# Fitting a helical minibinder to a GCN5 N-acetyltransferase

The target is a GCN5 N-acetyltransferase from Alphaproteobacteria, or possibly one domain of it. The site lies toward its C-terminus, where a helix, several strands and their connecting loops form a surface of mixed polar and nonpolar character.

The target sequence: MKDRIVVAPAATAADISAVADLFREFVFRIGREDGIDVGYQDFAGEMATFPDRFETLMLARVDGAPAAALGLKRLNETECELKRLYCRDAFRGLKLGEQLVARLIEEARARAFTTMRLDTHASMGHAIRLYESFGFLPSEPHNAPGNSCTMFFAKAL

The starting binder, a three-helix design of 84 residues: DDDEEFVEEIEELITEFFKAIEEQPGNDPFKGFDRMFKRYVKSVYRRLKNGKLTPADKPLVMRAFKWFLKMIKEMAKEAKKEAQ

Predicted complex (target, then binder):
């Protein structure tokens, strides 16, 4: 019996609240590991006006349960940023990251962005391989310097 | 063709990168930055081999490799100053 997966932009208040919870989980979990710096002050400001700093939010639900999310931010008129890809452990193995990234690329193209950028920590091997499978390539930094283990990627859309 | 010119350009940047790190003292003097660059090179060549590097990707790749070269040259200068 297959799980019922729905991947869509967060539209309802419940969807937005679910994405906020997932983003808090993401930041809390990576903040406990040495060498991962998400800029605590920036995240606090981001959540204080959530979701105002995002162009769109993507939510994956499995049998109605919030399972994974990511967000799209605008960097400038032609460039956007993939942020905060996170999947709860209970839902690993369902290729939710692939579905979320694929859908986010579609949303970025629909908004006429020509370049998508991201940063990630070098220890995030699964995420890095996923991004590479979508054609993301190494890139110069697009934001303020993180720690020495921050890696930057870009993809033409 | 465009791929041949692109490959020639990035190979020049790669050569300059490894020249800049040549004969540096110490154990891991670049804190893994050289290994990060090598991973990026492999990623770009894999995409070229598979036909998955679009014309729009090439300016982005060129910018990134130039940034890597700038950074390693700065790191090499700093390492020399600290050794004095």
């Amino acid at each position: 019996m297959k799980d019922r997966i729905v991947v869509a932009p967060a539209a309802t208040a419940a969807d937005i609240s679910a994405v906020a919870d997932l983003f808090r989980e993401f930041v809390f979990r990576i903040g406990r590991e040495d060498g991962i710096d998400v800029g605590y002050q920036d995240f606090a400001g981001e959540m204080a006006t959530f979701p105002d700093r995002f162009e769109t939010l993507m939510l994956a639900r499995v049998d109605g349960a919030p399972a994974a999310a990511l967000g799209l931010k605008r960097l400038n008129e032609t460039e956007c940023e993939l942020k905060r890809l996170y999947c709860r452990d209970a839902f690993r193995g369902l290729k939710l990251g692939e579905q979320l990234v694929a859908r986010l690329i579609e949303e970025a193209r629909a908004r006429a962005f020509t370049t998508m950028r991201l940063d990630t920590h070098a220890s995030m091997g699964h995420a890095i391989r996923l991004y590479e499978s979508f054609g993301f390539l190494p890139s110069e930094p697009h934001n303020a310097p993180g720690n020495s283990c921050t890696m930057f990627f870009a993809k033409a859309l | 063709d465009d791929d041949e010119e692109f490959v020639e350009e990035i190979e020049e940047l790669i050569t300059e990168f490894f020249k800049a790190i040549e004969e540096q003292p110490g154990n891991d003097p670049f804190k893994g930055f050289d290994r990060m660059f090598k991973r990026y090179v492999k990623s770009v060549y894999r995409r070229l081999k598979n036909g998955k590097l679009t014309p729009a990707d090439k300016p982005l790749v060129m910018r990134a490799f130039k940034w890597f070269l700038k950074m390693i040259k700065e790191m090499a200068k700093e390492a020399k100053k600290e050794a004095q």

At the outset, binder helix 2 rests Tyr40 on the target's Pro138, and Arg47 on its Gly135 and Leu137. From helix 3, Asp57 hydrogen bonds to the backbone of target Ala156, while Leu60 lies against target Thr115 and Ala156. Binder Arg63 forms a salt bridge with target Glu140, close to the like-charged target Arg117, and binder Trp67 covers target Glu140 and Pro141.

All structures here are computed, and each change in binding is a model's assessment of the interface, not a measurement. Each candidate edits the reference, the best design so far, and is compared with it.

## Helix 2 and the target's Leu137 and Pro138

The first candidate, A20E + S43L + A56G + R63K, is predicted to strengthen binding and becomes the reference. Where binder Ser43 only grazes the target, Leu43 settles against target Leu137, a natural pairing of nonpolar side chains. Binder Lys63 keeps the salt bridge to target Glu140 and also leans on that residue, though target Arg117 remains nearby. Binder Arg47 gains a hydrogen bond to the backbone of target Gly135. Positions 20 and 56 make little or no contact before or after. Leu43 is a plausible contributor, but the four edits share the credit.

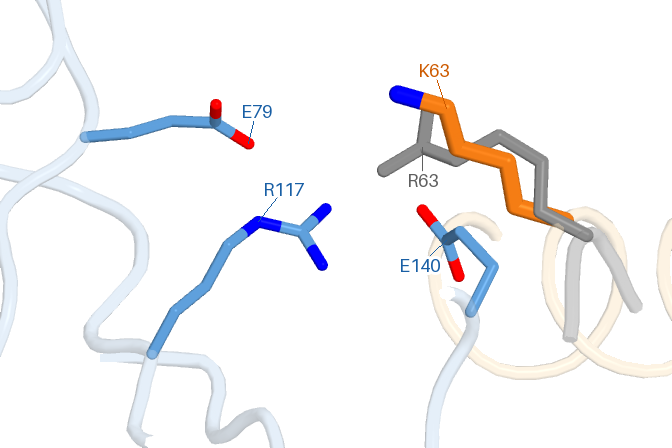
R63K beside target Glu79, Arg117 and Glu140, with the old side chain in gray, the new one in orange and target residues in blue. The close-ups each come from a single predicted structure, whose polar contacts are dashed; some don't hold up in repeat predictions, and the text doesn't count them.

With K42R, predicted binding is stronger, and the edit is carried forward. Both side chains at this helix 2 position are positive, and neither holds a steady contact with the target, so the contacts do not explain the gain.

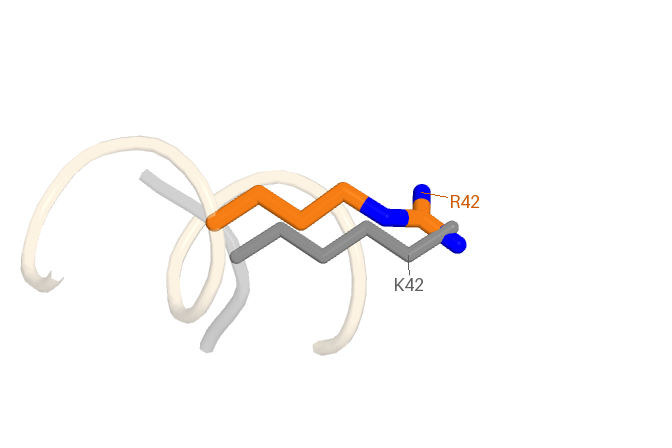
K42R, with no target residue near enough to draw.

F18K + K19E + Y40L is more likely to bind, by the model, and takes over as the reference. In the previous reference, binder Tyr40 touches target Leu137 and Pro138 and hydrogen bonds to the proline's backbone. Leu40 keeps only the nonpolar contact with Pro138, while binder Leu43 extends its reach to target Glu132 and Pro138. The smaller residue may let helix 2 seat differently, although the two helix 1 edits, both off the interface, could also matter. The tyrosine's hydrogen bond is evidently dispensable here.

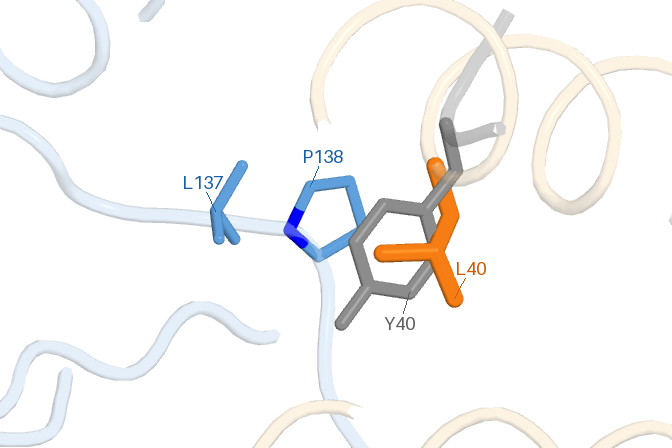
Y40L next to target Leu137 and Pro138.

## Where helices 2 and 3 meet the site

L40I + V44I + R47K + D57L is predicted to weaken binding sharply, and the model cannot place the binder with confidence. In the reference, binder Arg47 hydrogen bonds to the backbone of target Glu132 and Gly135, and binder Asp57 to that of target Ala156. Lysine has fewer hydrogen-bond donors than arginine, and leucine's side chain has none of aspartate's polarity. Both anchors may suffer, with the isoleucines also reshaping the surface that faces target Leu137 and Pro138.

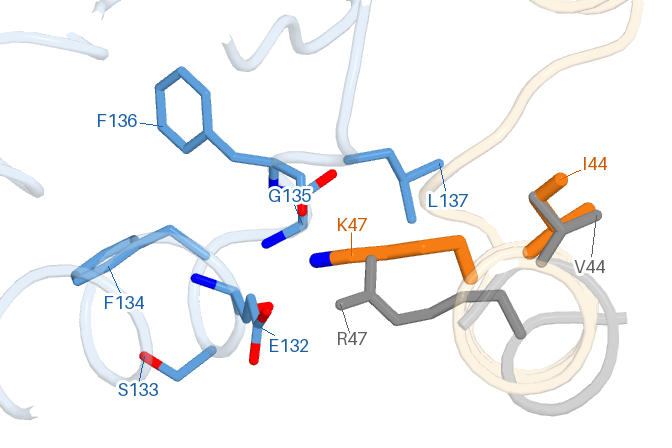
R47K and V44I laid onto the reference pose, near the target stretch from Glu132 to Leu137.

Predicted binding is much weaker for L43F + G56A + L60F + K63D, which has no reliable docked position. Binder Leu43 and Leu60, the latter lying on target Thr115, Lys155 and Ala156, both become rigid aromatics that may not fit. Aspartate at 63 could suit target Arg117, but it would face target Glu140 with a like charge where lysine makes a salt bridge.

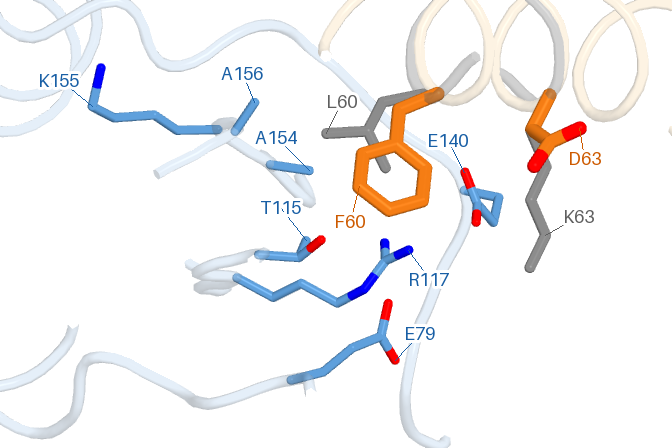
L60F and K63D overlaid on the reference pose, with target Thr115, Arg117, Glu140 and Ala156 among the neighbors.

By the model, L43Y + R47I + D57H + L60T is far less likely to bind. Its placement is uncertain, so only the old contacts can guide an explanation. Isoleucine cannot reproduce binder Arg47's hydrogen bonds, threonine offers less nonpolar surface than Leu60, and the residues at 43 and 57 grow bulkier. Any of these could be costly.

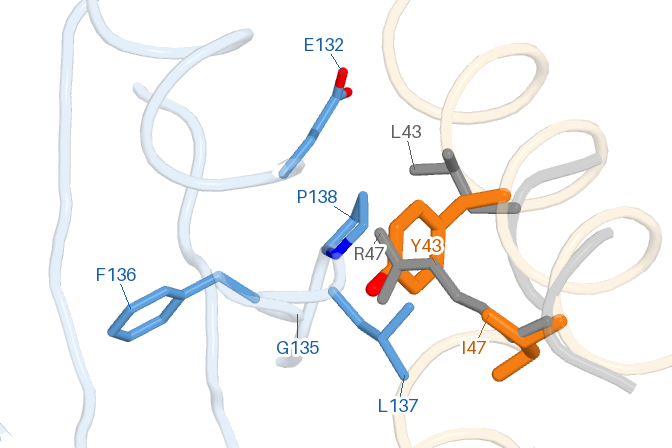
L43Y and R47I near target Glu132, Gly135, Leu137 and Pro138.

L43M + R47K + G56F + A64L brings a large drop in predicted binding, and no convincing complex emerges. Methionine and lysine preserve the general chemistry of binder Leu43 and Arg47, but not their shapes. Binder Gly56 skims target Ala156, and binder Ala64 skims target Pro138, Ser139 and Glu140. Such light contact need not mean spare room, and large replacements may push helix 3 away.

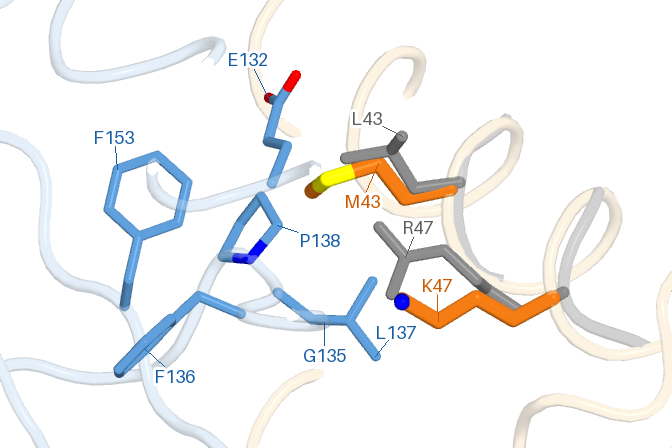
L43M and R47K set on the reference pose beside target Glu132, Gly135, Leu137 and Pro138.

## Around the edges of the interface

For F17Y + M36K + V41S + K81E, predicted binding is far weaker, and the model finds no dependable arrangement of the two proteins. None of these binder positions steadily touches the target in the reference, so lost contacts are no explanation. Three nonpolar residues become more polar, which might disturb the binder's own fold.

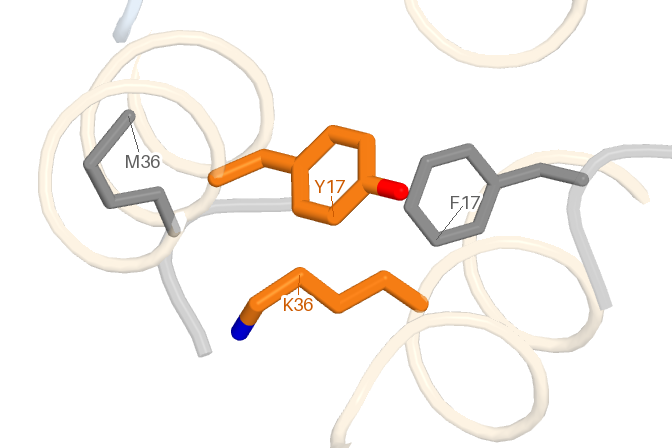
M36K and F17Y placed on the reference pose, with no target residue in drawing range.

The single edit G32H is predicted to weaken binding greatly. Neither residue makes lasting contact with the target, yet the binder shifts and its Leu43 comes off target Pro138. Glycine may allow a backbone shape or close fit in this part of helix 2 that histidine cannot.

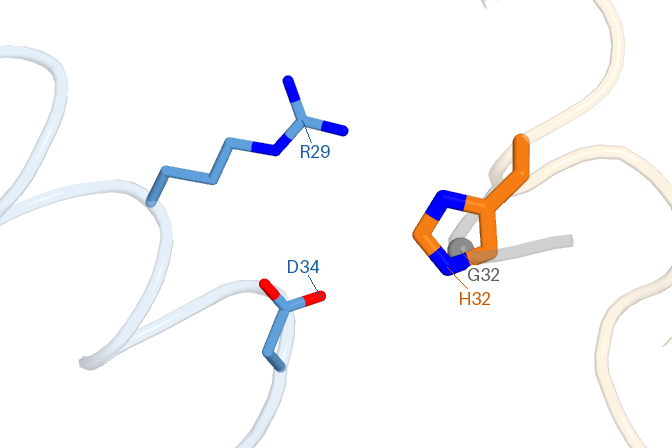
G32H with the old binder laid onto the new pose, near target Arg29 and Asp34.

## Facing the target's Glu132 and Ala156

R39K + R47E + K63R + A64L is much less likely to bind, according to the model, which cannot settle on a pose. In the reference, binder Arg39 forms a salt bridge with target Glu132, something lysine could in principle keep. R47E is more drastic, putting a negative charge near that glutamate and the backbone oxygens that arginine can donate to. Position 63 returns to its starting residue, and Leu64 again adds bulk. The charge reversal is a likely culprit, though it is not isolated.

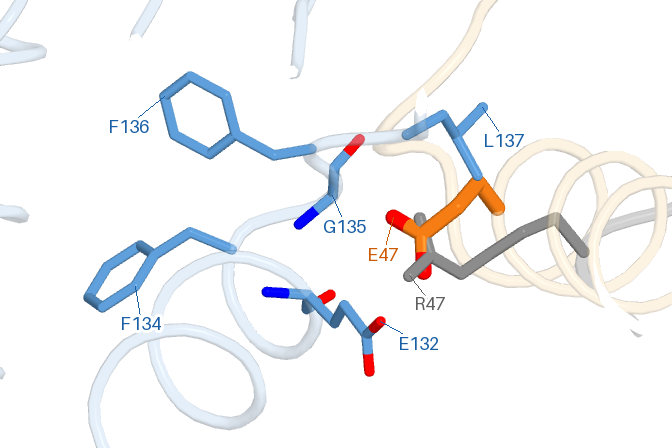
R47E superimposed on the reference pose, near target Glu132, Gly135 and Leu137.

With L43N + R47H + G56W + L60Q, predicted binding falls steeply and the binder's position is left in doubt. Polar amides replace the leucines that cover target Leu137 and Pro138 at one spot and target Thr115 and Ala156 at the other. Histidine lacks arginine's reach, and tryptophan may crowd target Ala156.

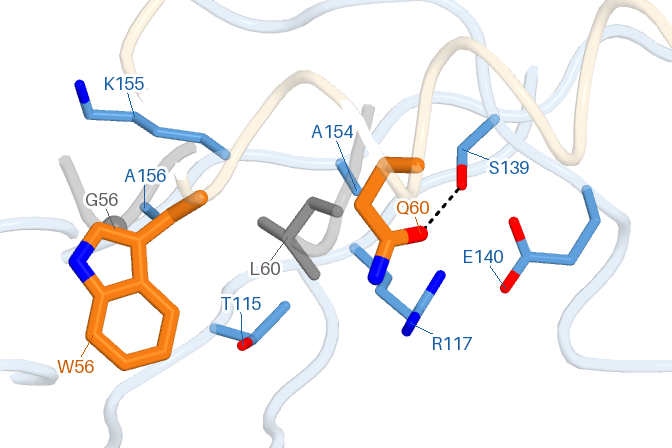
L60Q and G56W near target Thr115, Lys155 and Ala156.

K18E + R39M + R47Y + D57N is predicted to bind far more weakly, even though much of the interface survives. Binder Met39 gives up the salt bridge with target Glu132, stays on Pro138 and reaches Phe153. Binder Tyr47 keeps the hydrogen bond to the target's Glu132 backbone but loses the one to Gly135, and binder Asn57 still bonds to target Ala156. Glu18 stays off the interface. These modest changes do not clearly account for so large a loss, although removing positive charge near target Glu132 may contribute.

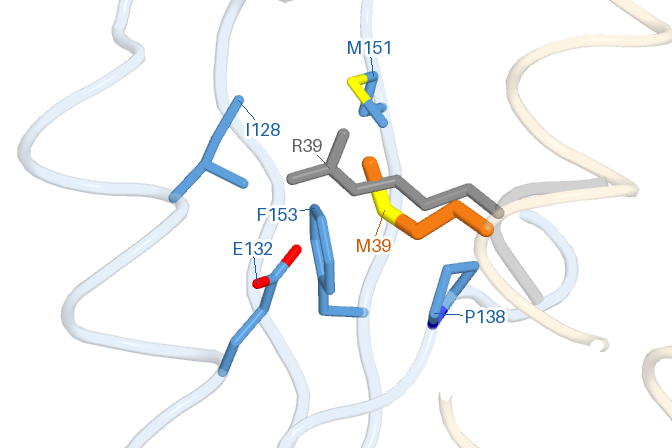
R39M among target Ile128, Glu132, Pro138, Met151 and Phe153.

Predicted binding is much weaker with L40N + L53I + L60Y + A64S, and no trustworthy pose is found. Asparagine is a poor nonpolar partner for target Pro138, and tyrosine may be too large for binder Leu60's place against target Thr115 and Ala156. Binder positions 53 and 64 only brush the target in the reference, so their part is harder to judge.

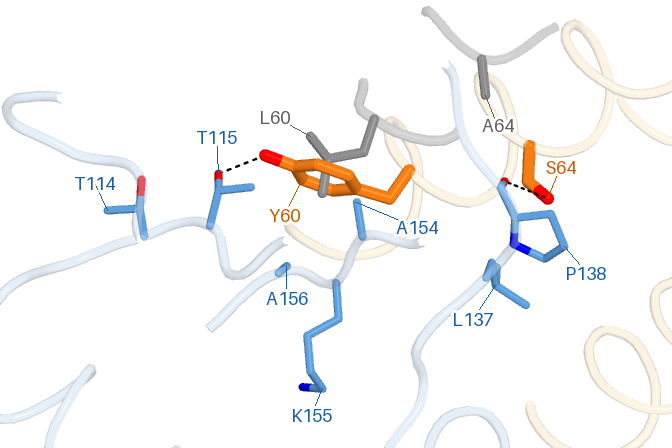
L60Y and A64S near target Thr115, Pro138, Lys155 and Ala156.

## Helix 2 from the target's Thr150 to Leu137

T15K + E22S + M36K + R39M is predicted to strengthen binding, and it becomes the new reference. Binder Met36 has no steady contact, but Lys36 hydrogen bonds to the backbone of target Ser148 and Thr150, a good use of its long, amine-tipped side chain. Binder Met39 trades the salt bridge for packing against target Glu132 and Phe153 as well as Pro138. Binder Arg47 loses its hydrogen bond to target Gly135, and the helix 1 edits make no contact. M36K and R39M each appear in an earlier candidate with much weaker predicted binding, so their value may depend on the edits that accompany them.

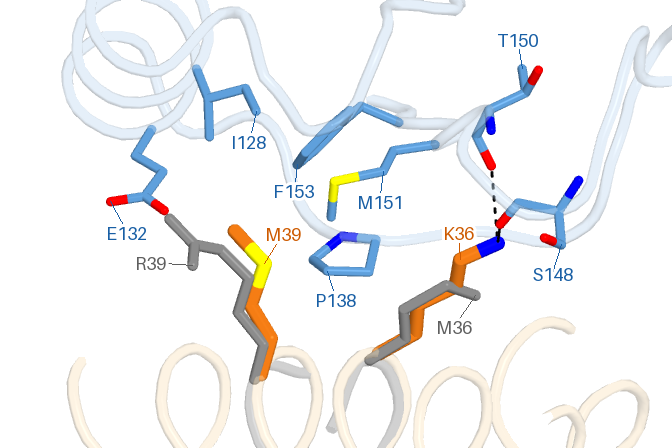
R39M and M36K with target Glu132, Pro138, Ser148, Thr150 and Phe153.

I10A + F33A + V61A leaves predicted binding essentially unchanged, and the edits are not kept. Binder positions 10 and 33 stay clear of the target, and 61 still just grazes target Leu137. Binder Leu40 and Val44 gain contact with that leucine, and binder Arg42 forms a salt bridge with target Glu132, but these additions bring no net benefit.

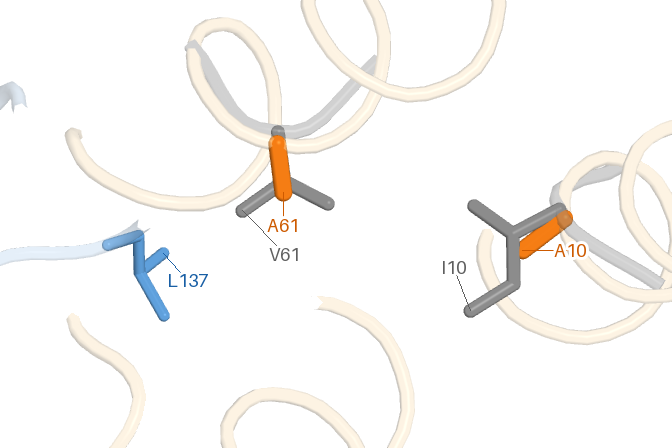
V61A and I10A, with target Leu137.

K36E + L40M + L60Q is far less likely to bind, by the model, and its docking is uncertain. Glutamate cannot donate binder Lys36's hydrogen bonds to the target backbone. Methionine changes the shape presented to target Pro138, and glutamine again makes binder Leu60's contact polar. Their separate costs are unknown.

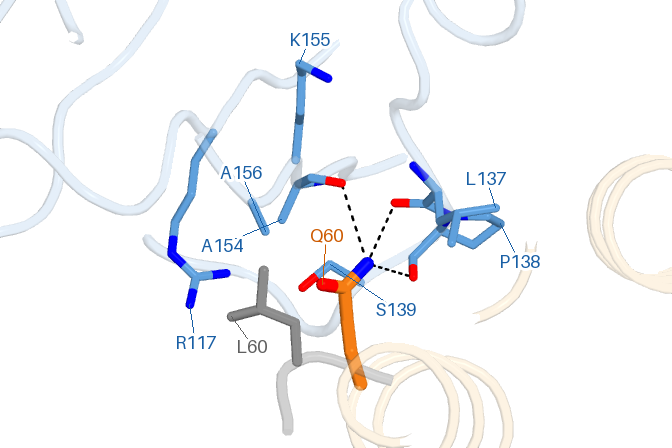
L60Q near target Arg117, Leu137, Lys155 and Ala156.

L40I alone is predicted to weaken binding substantially. Binder Ile40 still rests on target Pro138, and binder Arg47 even gains contact with target Leu137, so the contacts offer no clear reason. Isoleucine branches closer to the backbone than leucine, which may suit the helix or its local fit less well.

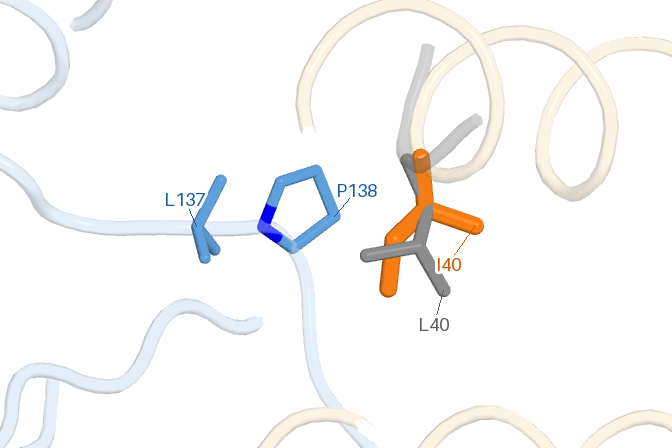
L40I beside target Leu137 and Pro138.

## What this target wants

The best design is the reference produced by T15K + E22S + M36K + R39M, which also carries A20E + S43L + A56G + R63K, K42R and F18K + K19E + Y40L. Its predicted binding is much stronger than the starting design's, and the model is confident in its interface.

Its sequence: DDDEEFVEEIEELIKEFKEEISEQPGNDPFKGFDRKFKMLVRLVYRRLKNGKLTPGDKPLVMKAFKWFLKMIKEMAKEAKKEAQ

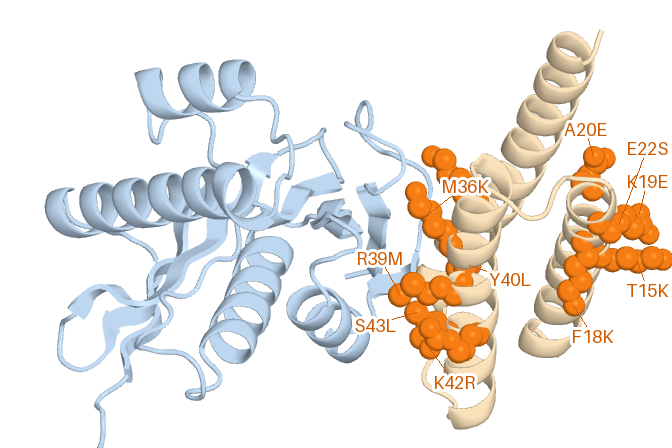
The whole final complex, with the target in pale blue, the binder in pale orange and side chains that differ from the start as orange spheres.

The predictions favor a nonpolar center on binder helix 2, with Met39, Leu40 and Leu43 gathered around target Pro138 and extending to Leu137 and Phe153. Long hydrogen-bond donors flank it: binder Lys36 reaches the backbone of target Ser148 and Thr150, and binder Arg47 that of target Glu132. On helix 3, they favor Asp57 and Leu60 by target Ala156, a positive Lys63 opposite target Glu140, and small residues at 56 and 64. Binder Trp67 covers target Glu140 and Pro141, but is never varied.

The clearest things to avoid are isoleucine at binder position 40 and histidine at 32, each of which greatly weakens predicted binding on its own. Replacing Arg47, Asp57, Leu43 or Leu60, or making 36 or 63 acidic, also accompanies large predicted losses, though only alongside other edits. Even away from the interface, the predictions favor treating the binder's glycines and nonpolar residues with care, since some tolerate change and others may hold the contact surface in place.